A binder to this site on a bacterial putative transcriptional regulator had to satisfy two kinds of chemistry at once. Helices offered leucine, alanine and methionine side chains, while the adjoining loops offered backbone hydrogen-bonding groups, and both acidic and basic residues lay close by. The binder was a 115-residue nanobody (VHH), numbered sequentially along its chain. No measurements of binding enter this account; every structure and outcome was computed.

Target sequence: MLDPQAFFEALADPIRRRILTMLLEHDELCVCDLHSALDAPQPKISRHLAVLRGAELVLARRDGVWMRYRLHPQLPAWALRILMHMKDGLGTETITPAPAPSVCAPCET

Starting nanobody: QVQLVESGGALVQPGGSLRLSCAASGFTISGAVPRWYRQAPGKEREWVAGMQDLIGRTSYEDSVKGRFTISRDDARNTVYLQMNSLKPEDTAVYYCNVDDYRNYWGQGTQVTVSS

Predicted starting complex, target first:
């Protein structure tokens, strides 16, 4: 089950908060999508995804040669509610660039 | 008193379909997070499908994606699992779970897929 301490520690980083906001808005994303939208290097994004995955906030799946990430499908209701309020508090108006769909580097880890 | 009652489990042939129901009483499923789990004999309970209606999303375990559909009817306060193209490996007791500040569980309904 989700550990509340790990959950709040994961939210302490602005890049991880931005990743989670994007995963609230988009069902699945690859590292390339996050790299484009967040203007951060792919190795940095991958390290943050590893932290989120270790905290059980996101789930990775292999889709052919792609590695795709989504919010963990078993997130408890209390965590989902916190993430939704976090997104609202961070502001939402700016036009977010559409993720670059199928041009992502395959099988990112 | 809070209750979740599953129904609709049956013996079906491979390729068949079933619809499971999970009727909730004592609380409203609107605003909650409904899920289905299953447990085959001698195995751990595994997540099958979930509704994250708070963010307008449904999710499925990879082996059931495209074959199973979770849904709900708020007027009937009921969660459903439509299971199509059933396979022998889908044989299990299916459990309804609803997360609303507390986790509520049903007693399970048996699904058997066999020739």
């Amino acid at each position: 089950m989700l550990d509340p301490q790990a959950f709040f520690e994961a939210l302490a980083d602005p890049i991880r908060r931005r990743i989670l906001t994007m995963l609230l808005e988009h069902d699945e994303l690859c590292v390339c999508d996050l790299h484009s939208a967040l203007d951060a290097p792919q190795p940095k994004i991958s390290r943050h995804l590893a932290v989120l995955r270790g905290a059980e906030l996101v789930l990775a799946r292999r889709d052919g040669v792609w590695m795709r990430y989504r919010l963990h499908p078993q997130l408890p209701a209390w965590a989902l509610r916190i993430l939704m309020h976090m997104k609202d508090g961070l502001g939402t108006e700016t036009i977010t660039p559409a993720p670059a769909p199928s041009v992502c580097a395959p099988c990112e880890t | 008193q809070v209750q979740l009652v599953e129904s609709g489990g049956a013996l079906v042939q491979p390729g068949g379909s079933l619809r499971l129901s999970c009727a909730a009483s004592g609380f409203t499923i609107s605003g909650a997070v409904p899920r289905w789990y299953r447990q085959a004999p001698g195995k751990e309970r595994e997540w099958v499908a979930g509704m994250q209606d708070l963010i307008g999303r449904t999710s499925y375990e990879d082996s059931v994606k495209g074959r199973f559909t979770i849904s709900r009817d708020d007027a009937r306060n009921t969660v459903y699992l439509q299971m199509n193209s059933l396979k022998p490996e889908d044989t299990a007791v299916y459990y309804c779970n609803v997360d609303d500040y507390r986790n509520y569980w049903g007693q399970g309904t048996q699904v058997t897929v066999s020739s």

In the starting model, the binder's CDR2 lay against target L24, L80 and M84 and reached target D27. CDR1 and CDR3 met target A77 and R81, while binder R35 and framework residues Y37 and W47 engaged the target's P73–L75 loop. All substitutions were in the binder, and each round was compared with the parent sequence, the best design up to that point.

## Round 1: Y101I

With the parent sequence as the baseline, Y101I left predicted affinity about the same. In CDR3, Y101 had rested against target R81, whereas isoleucine made no lasting contact. The ring's contact therefore seemed dispensable, and the substitution was not kept.

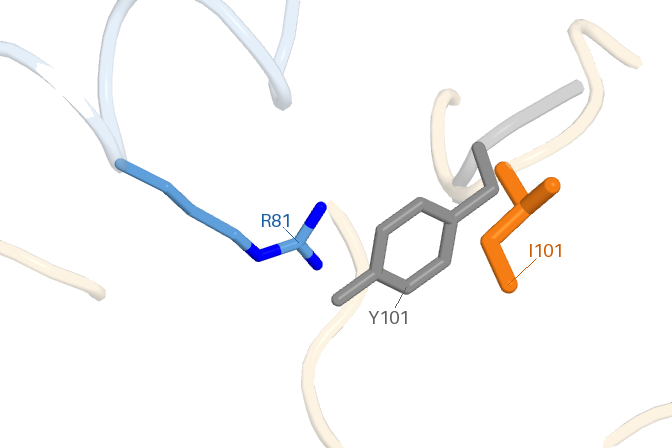
Y101I near target R81, with the old side chain in gray, the new one in orange and target residues in blue. Only one of the repeated predictions is pictured each time, with dashes for its possible hydrogen bonds; some don't hold up in repeat predictions, and the text doesn't count them.

## Round 2: R57Y and D99N

Together, R57Y and D99N amounted to a large downgrade in predicted binding. R57 in CDR2 had hydrogen-bonded to the backbone of target L23 and L24 and formed a salt bridge with target D27. D99 in CDR3 had accepted a hydrogen bond from the backbone of target A77. Both charges were removed, but the variant could not be placed reliably on the target, so neither loss could be singled out.

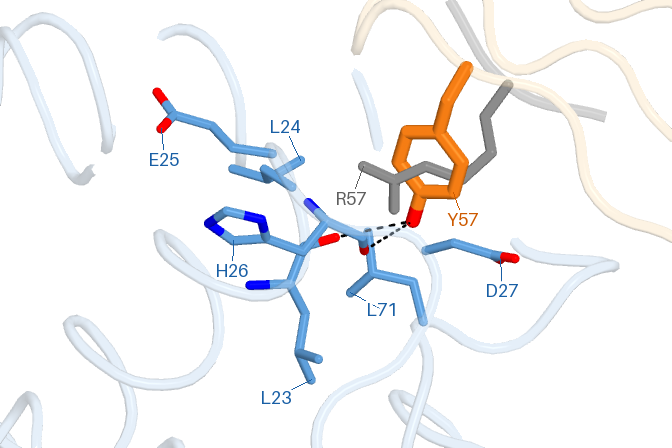
R57Y beside target L23, L24 and D27.

## Round 3: L54M

L54M appeared to boost binding in the prediction. Leucine at this CDR2 position had touched only target L80, while methionine also reached target A77 and R81. Its longer, flexible side chain probably followed the helix surface more closely. This variant became the parent sequence.

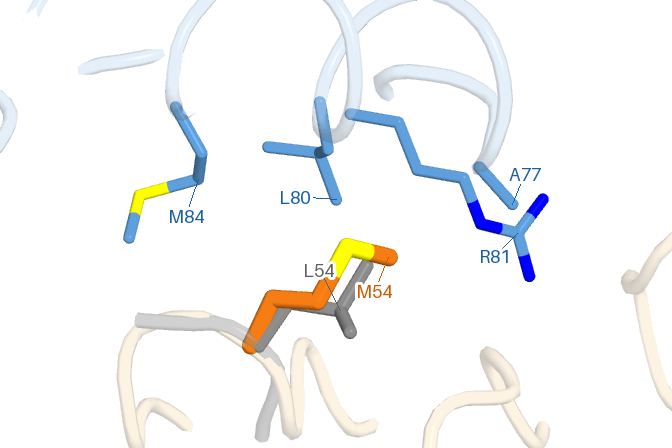
L54M with target A77, L80, R81 and M84.

## Round 4: Q52L

With Q52L, the modelled interaction was essentially undisturbed. Q52 in CDR2 had hydrogen-bonded to the backbone of target H72 and P73 and leaned against target P73 and L80. Leucine retained only the L80 contact, suggesting that a nonpolar fit could offset the lost bonds. The parent sequence was retained.

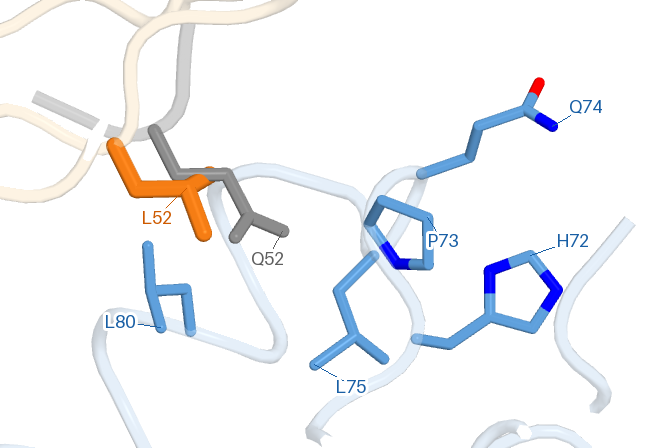
Q52L with target H72, P73 and L80.

## Round 5: R57I, D99E and D100N

The binder carrying R57I, D99E and D100N underperformed the parent sequence in predicted binding. I57 only grazed target L24, giving up arginine's backbone bonds and salt bridge, and N100 in CDR3 lost the salt bridge to target R81. E99 preserved the bond to target A77 and added contact with target P76. The lost polar contacts were the likelier cause, though their shares could not be separated.

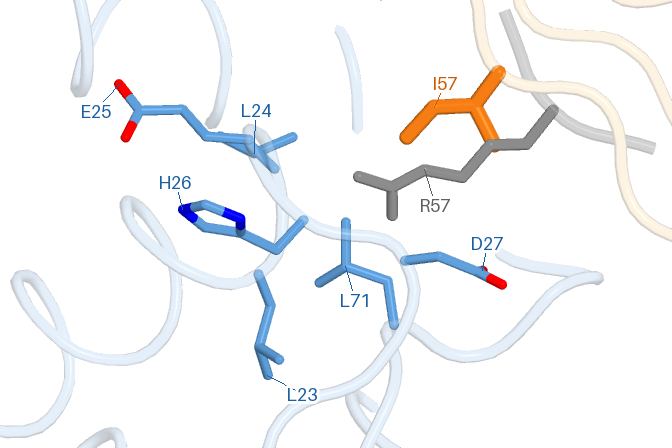
R57I beside target L23, L24 and D27.

## Round 6: G31Y and Q52K

Relative to the parent sequence, G31Y with Q52K sharply lowered predicted affinity. G31 in CDR1 had bonded to target R81 through its own backbone, and Q52 had bonded to the backbone of target H72 and P73. Added bulk at 31 or a charge beside target L80 might have interfered, but no dependable binding arrangement emerged to distinguish these possibilities.

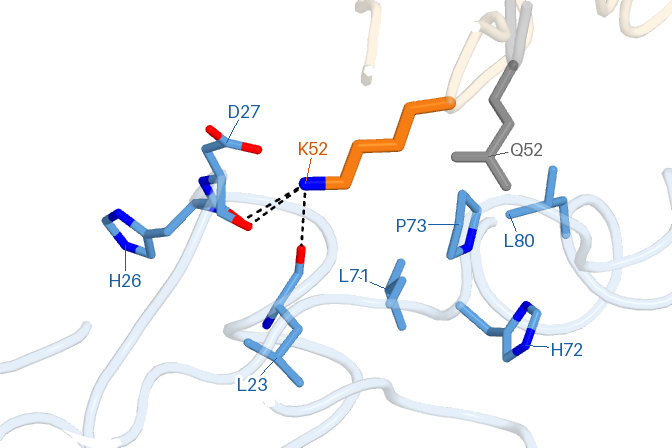
Q52K with target H72, P73 and L80.

## Round 7: R57K

R57K was a roughly neutral substitution for modelled binding. Lysine lost the salt bridge to target D27 but donated hydrogen bonds to the backbone of target L23 and H26. A long, cationic donor facing these carbonyls thus seemed to matter more than the salt bridge itself. The parent sequence kept R57.

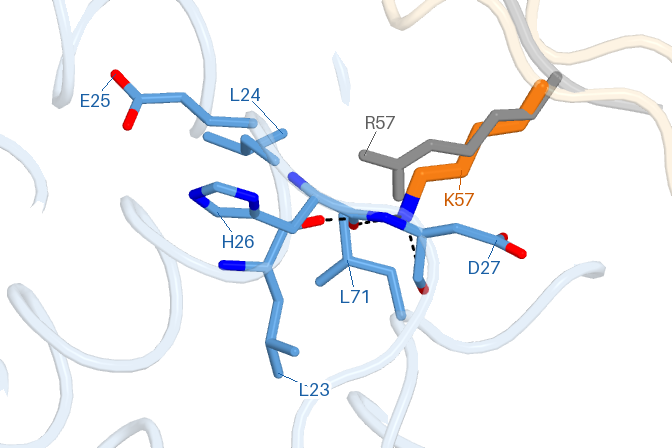
R57K with target L23, L24, H26 and D27.

## Round 8: G31N, V33I and S59P

The combination of G31N, V33I and S59P appeared to improve predicted binding. In CDR1, N31 kept the backbone bond to target R81, and I33 still covered target A77. In CDR2, P59 settled against target P73, which serine had only brushed. Binder Y101 gained contacts with target A77, W78 and R81, while D100 lost its salt bridge. Closer nonpolar packing was a plausible explanation, though no substitution could be credited alone. All three were carried forward.

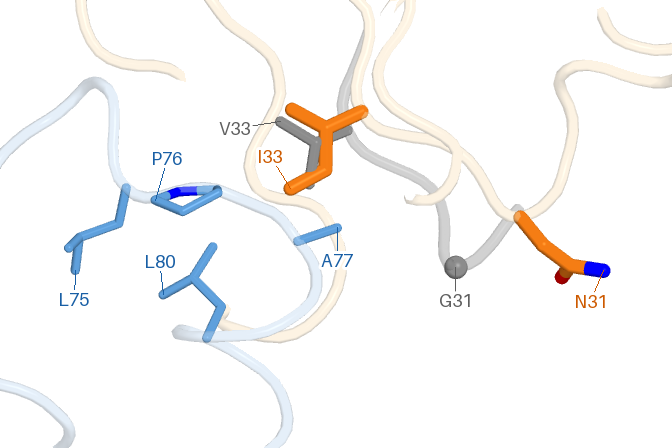
V33I and G31N near target P76, A77 and L80.

## Round 9: I55W

Owing to I55W, the modelled interaction was severely undermined. I55 in CDR2 had touched target M84, and tryptophan spread across target L80, R81 and M84. However, binder Q52 lost its bond to target P73, and R57 lost its packing against target D27. The large ring probably displaced its neighbours, at a cost that its wider contact did not repay.

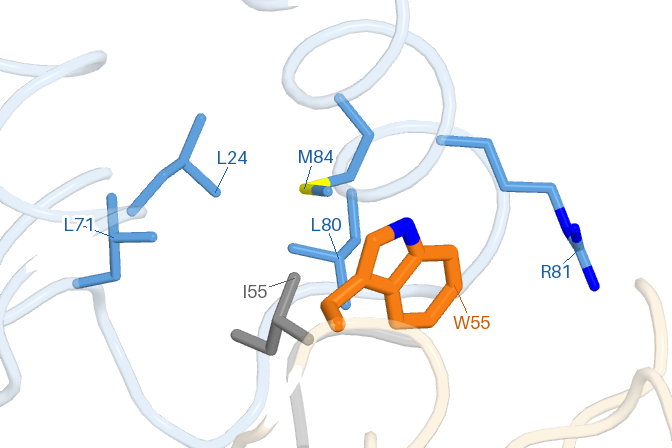
I55W with target L80, R81 and M84.

## Round 10: I33A, R35N and Y101F

A variant with I33A, R35N and Y101F roughly matched the parent sequence in predicted binding. A33 still met target A77, but N35 in CDR1 lost arginine's bond to the backbone of target L75, and F101 retained only target W78. Binder D99 also let go of target A77. New contacts from binder Q52 and I55, to target H72, P73 and L24, may have compensated. The variant was not adopted.

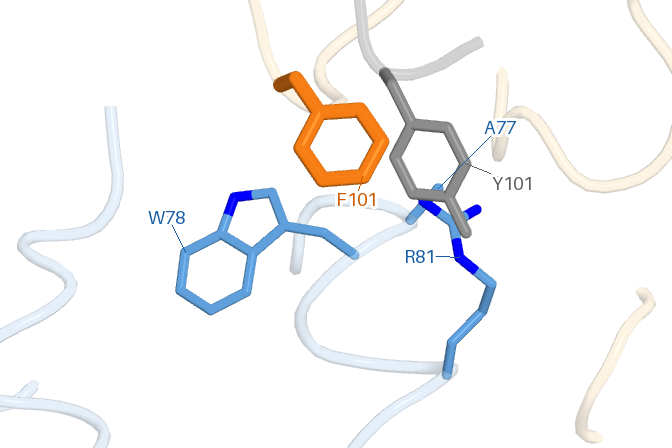
Y101F with target A77, W78 and R81.

## Round 11: Q52I, M54L and P59S

Against the parent sequence, Q52I, M54L and P59S greatly reduced predicted affinity. I52 touched target P73 in place of L80, L54 kept only target R81, and S59 traded packing against target P73 for a hydrogen bond to target R70. Binder I55 and R57 also lost contacts, suggesting that CDR2 had shifted. Reversing the favorable substitution of round 3 plausibly contributed, as might the β-branched side chain at 52.

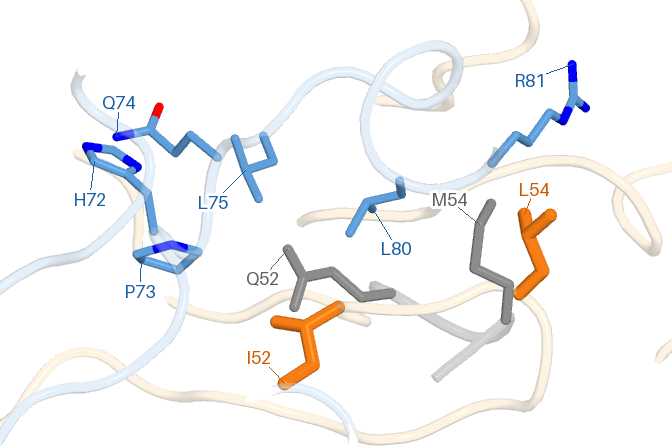
Q52I and M54L with target P73, L80 and R81.

## Round 12: R35V and D99Y

R35V with D99Y represented a major downgrade in modelled binding. V35 had no persistent target contact and could not replace the bond to target L75. Y99 lay against target A77, W78 and R81 but lacked aspartate's bond to the A77 backbone, and binder Y101 lost contacts. Both bonds had also been lost in round 10 without penalty, so poor accommodation of the new side chains may have mattered too.

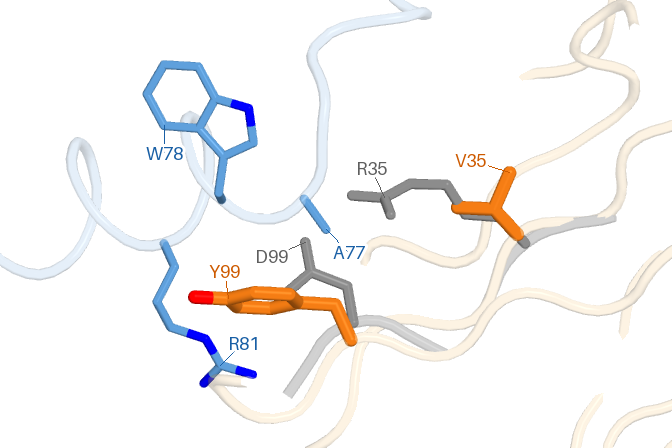
D99Y and R35V with target A77, W78 and R81, with the old binder laid onto the new pose.

## Round 13: R35D and R57K

Paired, R35D and R57K appeared to compromise predicted binding heavily. K57 still bonded to the backbone of target L23, L24 and H26, whereas D35 lost the bond to target L75 and scarcely reached target Q74. Because R57K had been neutral in an earlier parent sequence, suspicion fell on R35D, which offered a carboxylate to a loop whose carbonyls called for a donor.

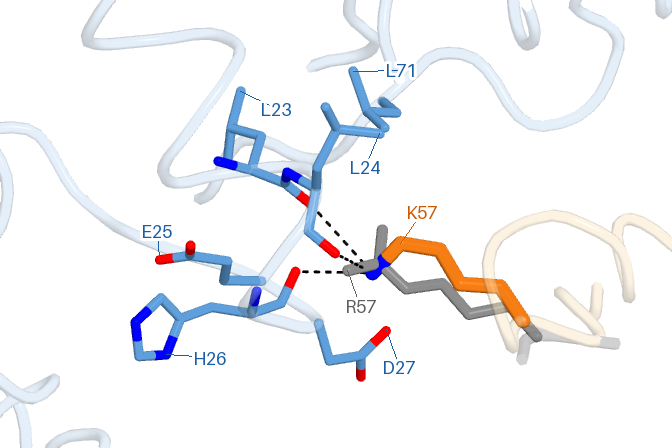
R57K with target L23, L24, H26 and D27.

## Round 14: Q52L and D100K

Through Q52L and D100K, the modelled interaction was reinforced. L52 gave up the bond to target P73 but stayed against target L80, and binder R35 gained a bond to the P73 backbone and contact with target Q74. K100 bonded to target R81 through its own backbone, where D100 had no longer made lasting contact, while binder Y101 lost its contacts. Q52L had been neutral in round 4, so the gain may have reflected D100K, the pairing or the changed background. Both were carried forward.

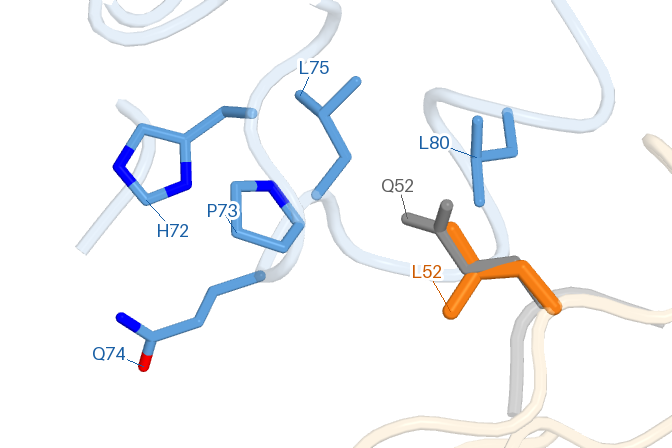
Q52L with target P73, Q74 and L80.

## Round 15: L52Y and M54E

The binder bearing L52Y and M54E fell short of the parent sequence in predicted binding. Y52 left target L80 and bonded to the backbone of target P73 and L75, while binder R35 lost its hold on P73 and Q74. E54 made only glancing contact with target L80 and M84. Together they probably sacrificed nonpolar cover of the target helix.

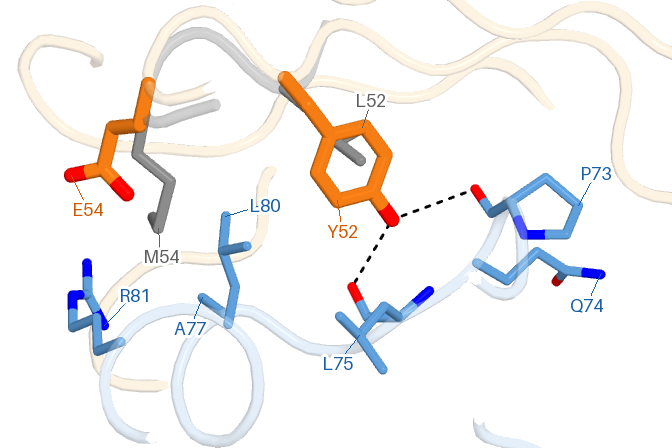
L52Y and M54E with target P73, L75, L80 and R81.

## Round 16: N31R, R35K and L52A

With the parent sequence as the reference, N31R, R35K and L52A lowered predicted affinity substantially. R31 kept the backbone bond to target R81, but K35 lost the bonds to target P73 and L75, and A52 hardly reached target L80. Binder Y37 also lost its bond to target Q74. Lysine apparently could not reproduce the guanidinium's bonding, although the smaller residue at 52 could equally have been responsible.

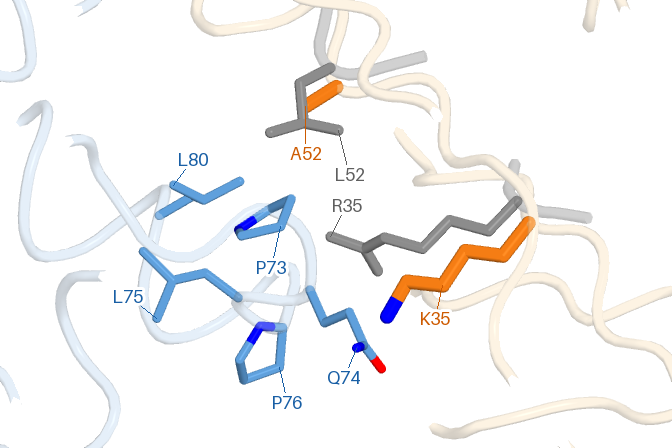
R35K and L52A with target P73, Q74, L75 and L80.

## Round 17: L52R

L52R was a large downgrade in computed binding. Arginine kept contact with target L80, touched target P73 and bonded to the backbone of target H72, but binder R35 lost its contacts with target P73 and Q74. A second cation probably competed with R35 for the same loop while sitting poorly beside a leucine. The parent sequence was retained.

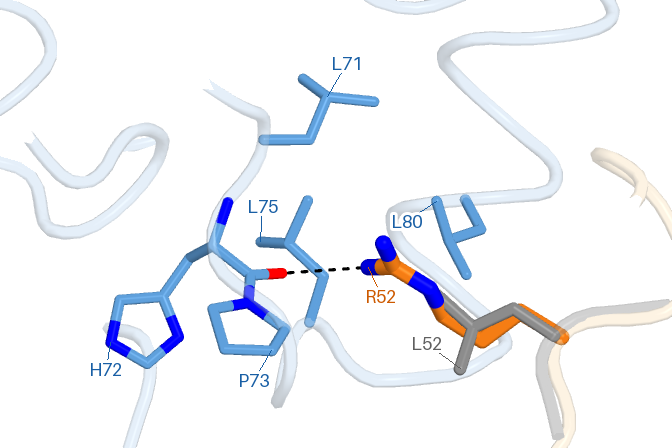
L52R with target H72, P73 and L80.

## Final design and preferences of the site

The best design was that of round 14, carrying G31N, V33I, Q52L, L54M, S59P and D100K. It was predicted to bind far better than the starting nanobody, and its interface was modelled with confidence.

Final nanobody: QVQLVESGGALVQPGGSLRLSCAASGFTISNAIPRWYRQAPGKEREWVAGMLDMIGRTPYEDSVKGRFTISRDDARNTVYLQMNSLKPEDTAVYYCNVDKYRNYWGQGTQVTVSS

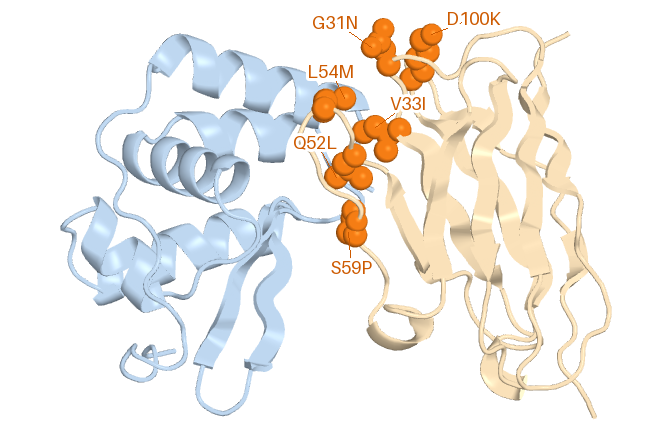
The whole final complex, with the target in pale blue, the binder in pale orange and side chains that differ from the start as orange spheres.

The predictions favored medium-sized nonpolar side chains over the target helix bearing L80 and M84: leucine at binder position 52, methionine at 54 and isoleucine at 55. Of these, methionine alone was shown to improve predicted binding by itself, and glutamine also served at 52. Binder I33 and P59 added packing against target A77 and P73, beside the untested framework contacts of Y37 and W47.

Around this patch, the predictions favored hydrogen bonds to the target backbone. Arginine or lysine at binder position 57 suited the carbonyls near target L23, arginine at 35 suited target P73 and L75, and aspartate at 99 suited target A77, although asparagine at 35 was tolerated in one combination. Binder positions 31 and 100 held target R81 through their own backbones, and neither salt bridge, to target D27 or R81, appeared essential.

The predictions most clearly disfavored tryptophan at binder position 55 and arginine at 52. With less certainty, since these came in combinations, they also disfavored acidic residues at 35 or 54, valine or lysine at 35, tyrosine at 99 and uncharged replacements at 57. Added contact tended not to help when it came at the expense of a neighbour's backbone hydrogen bonds.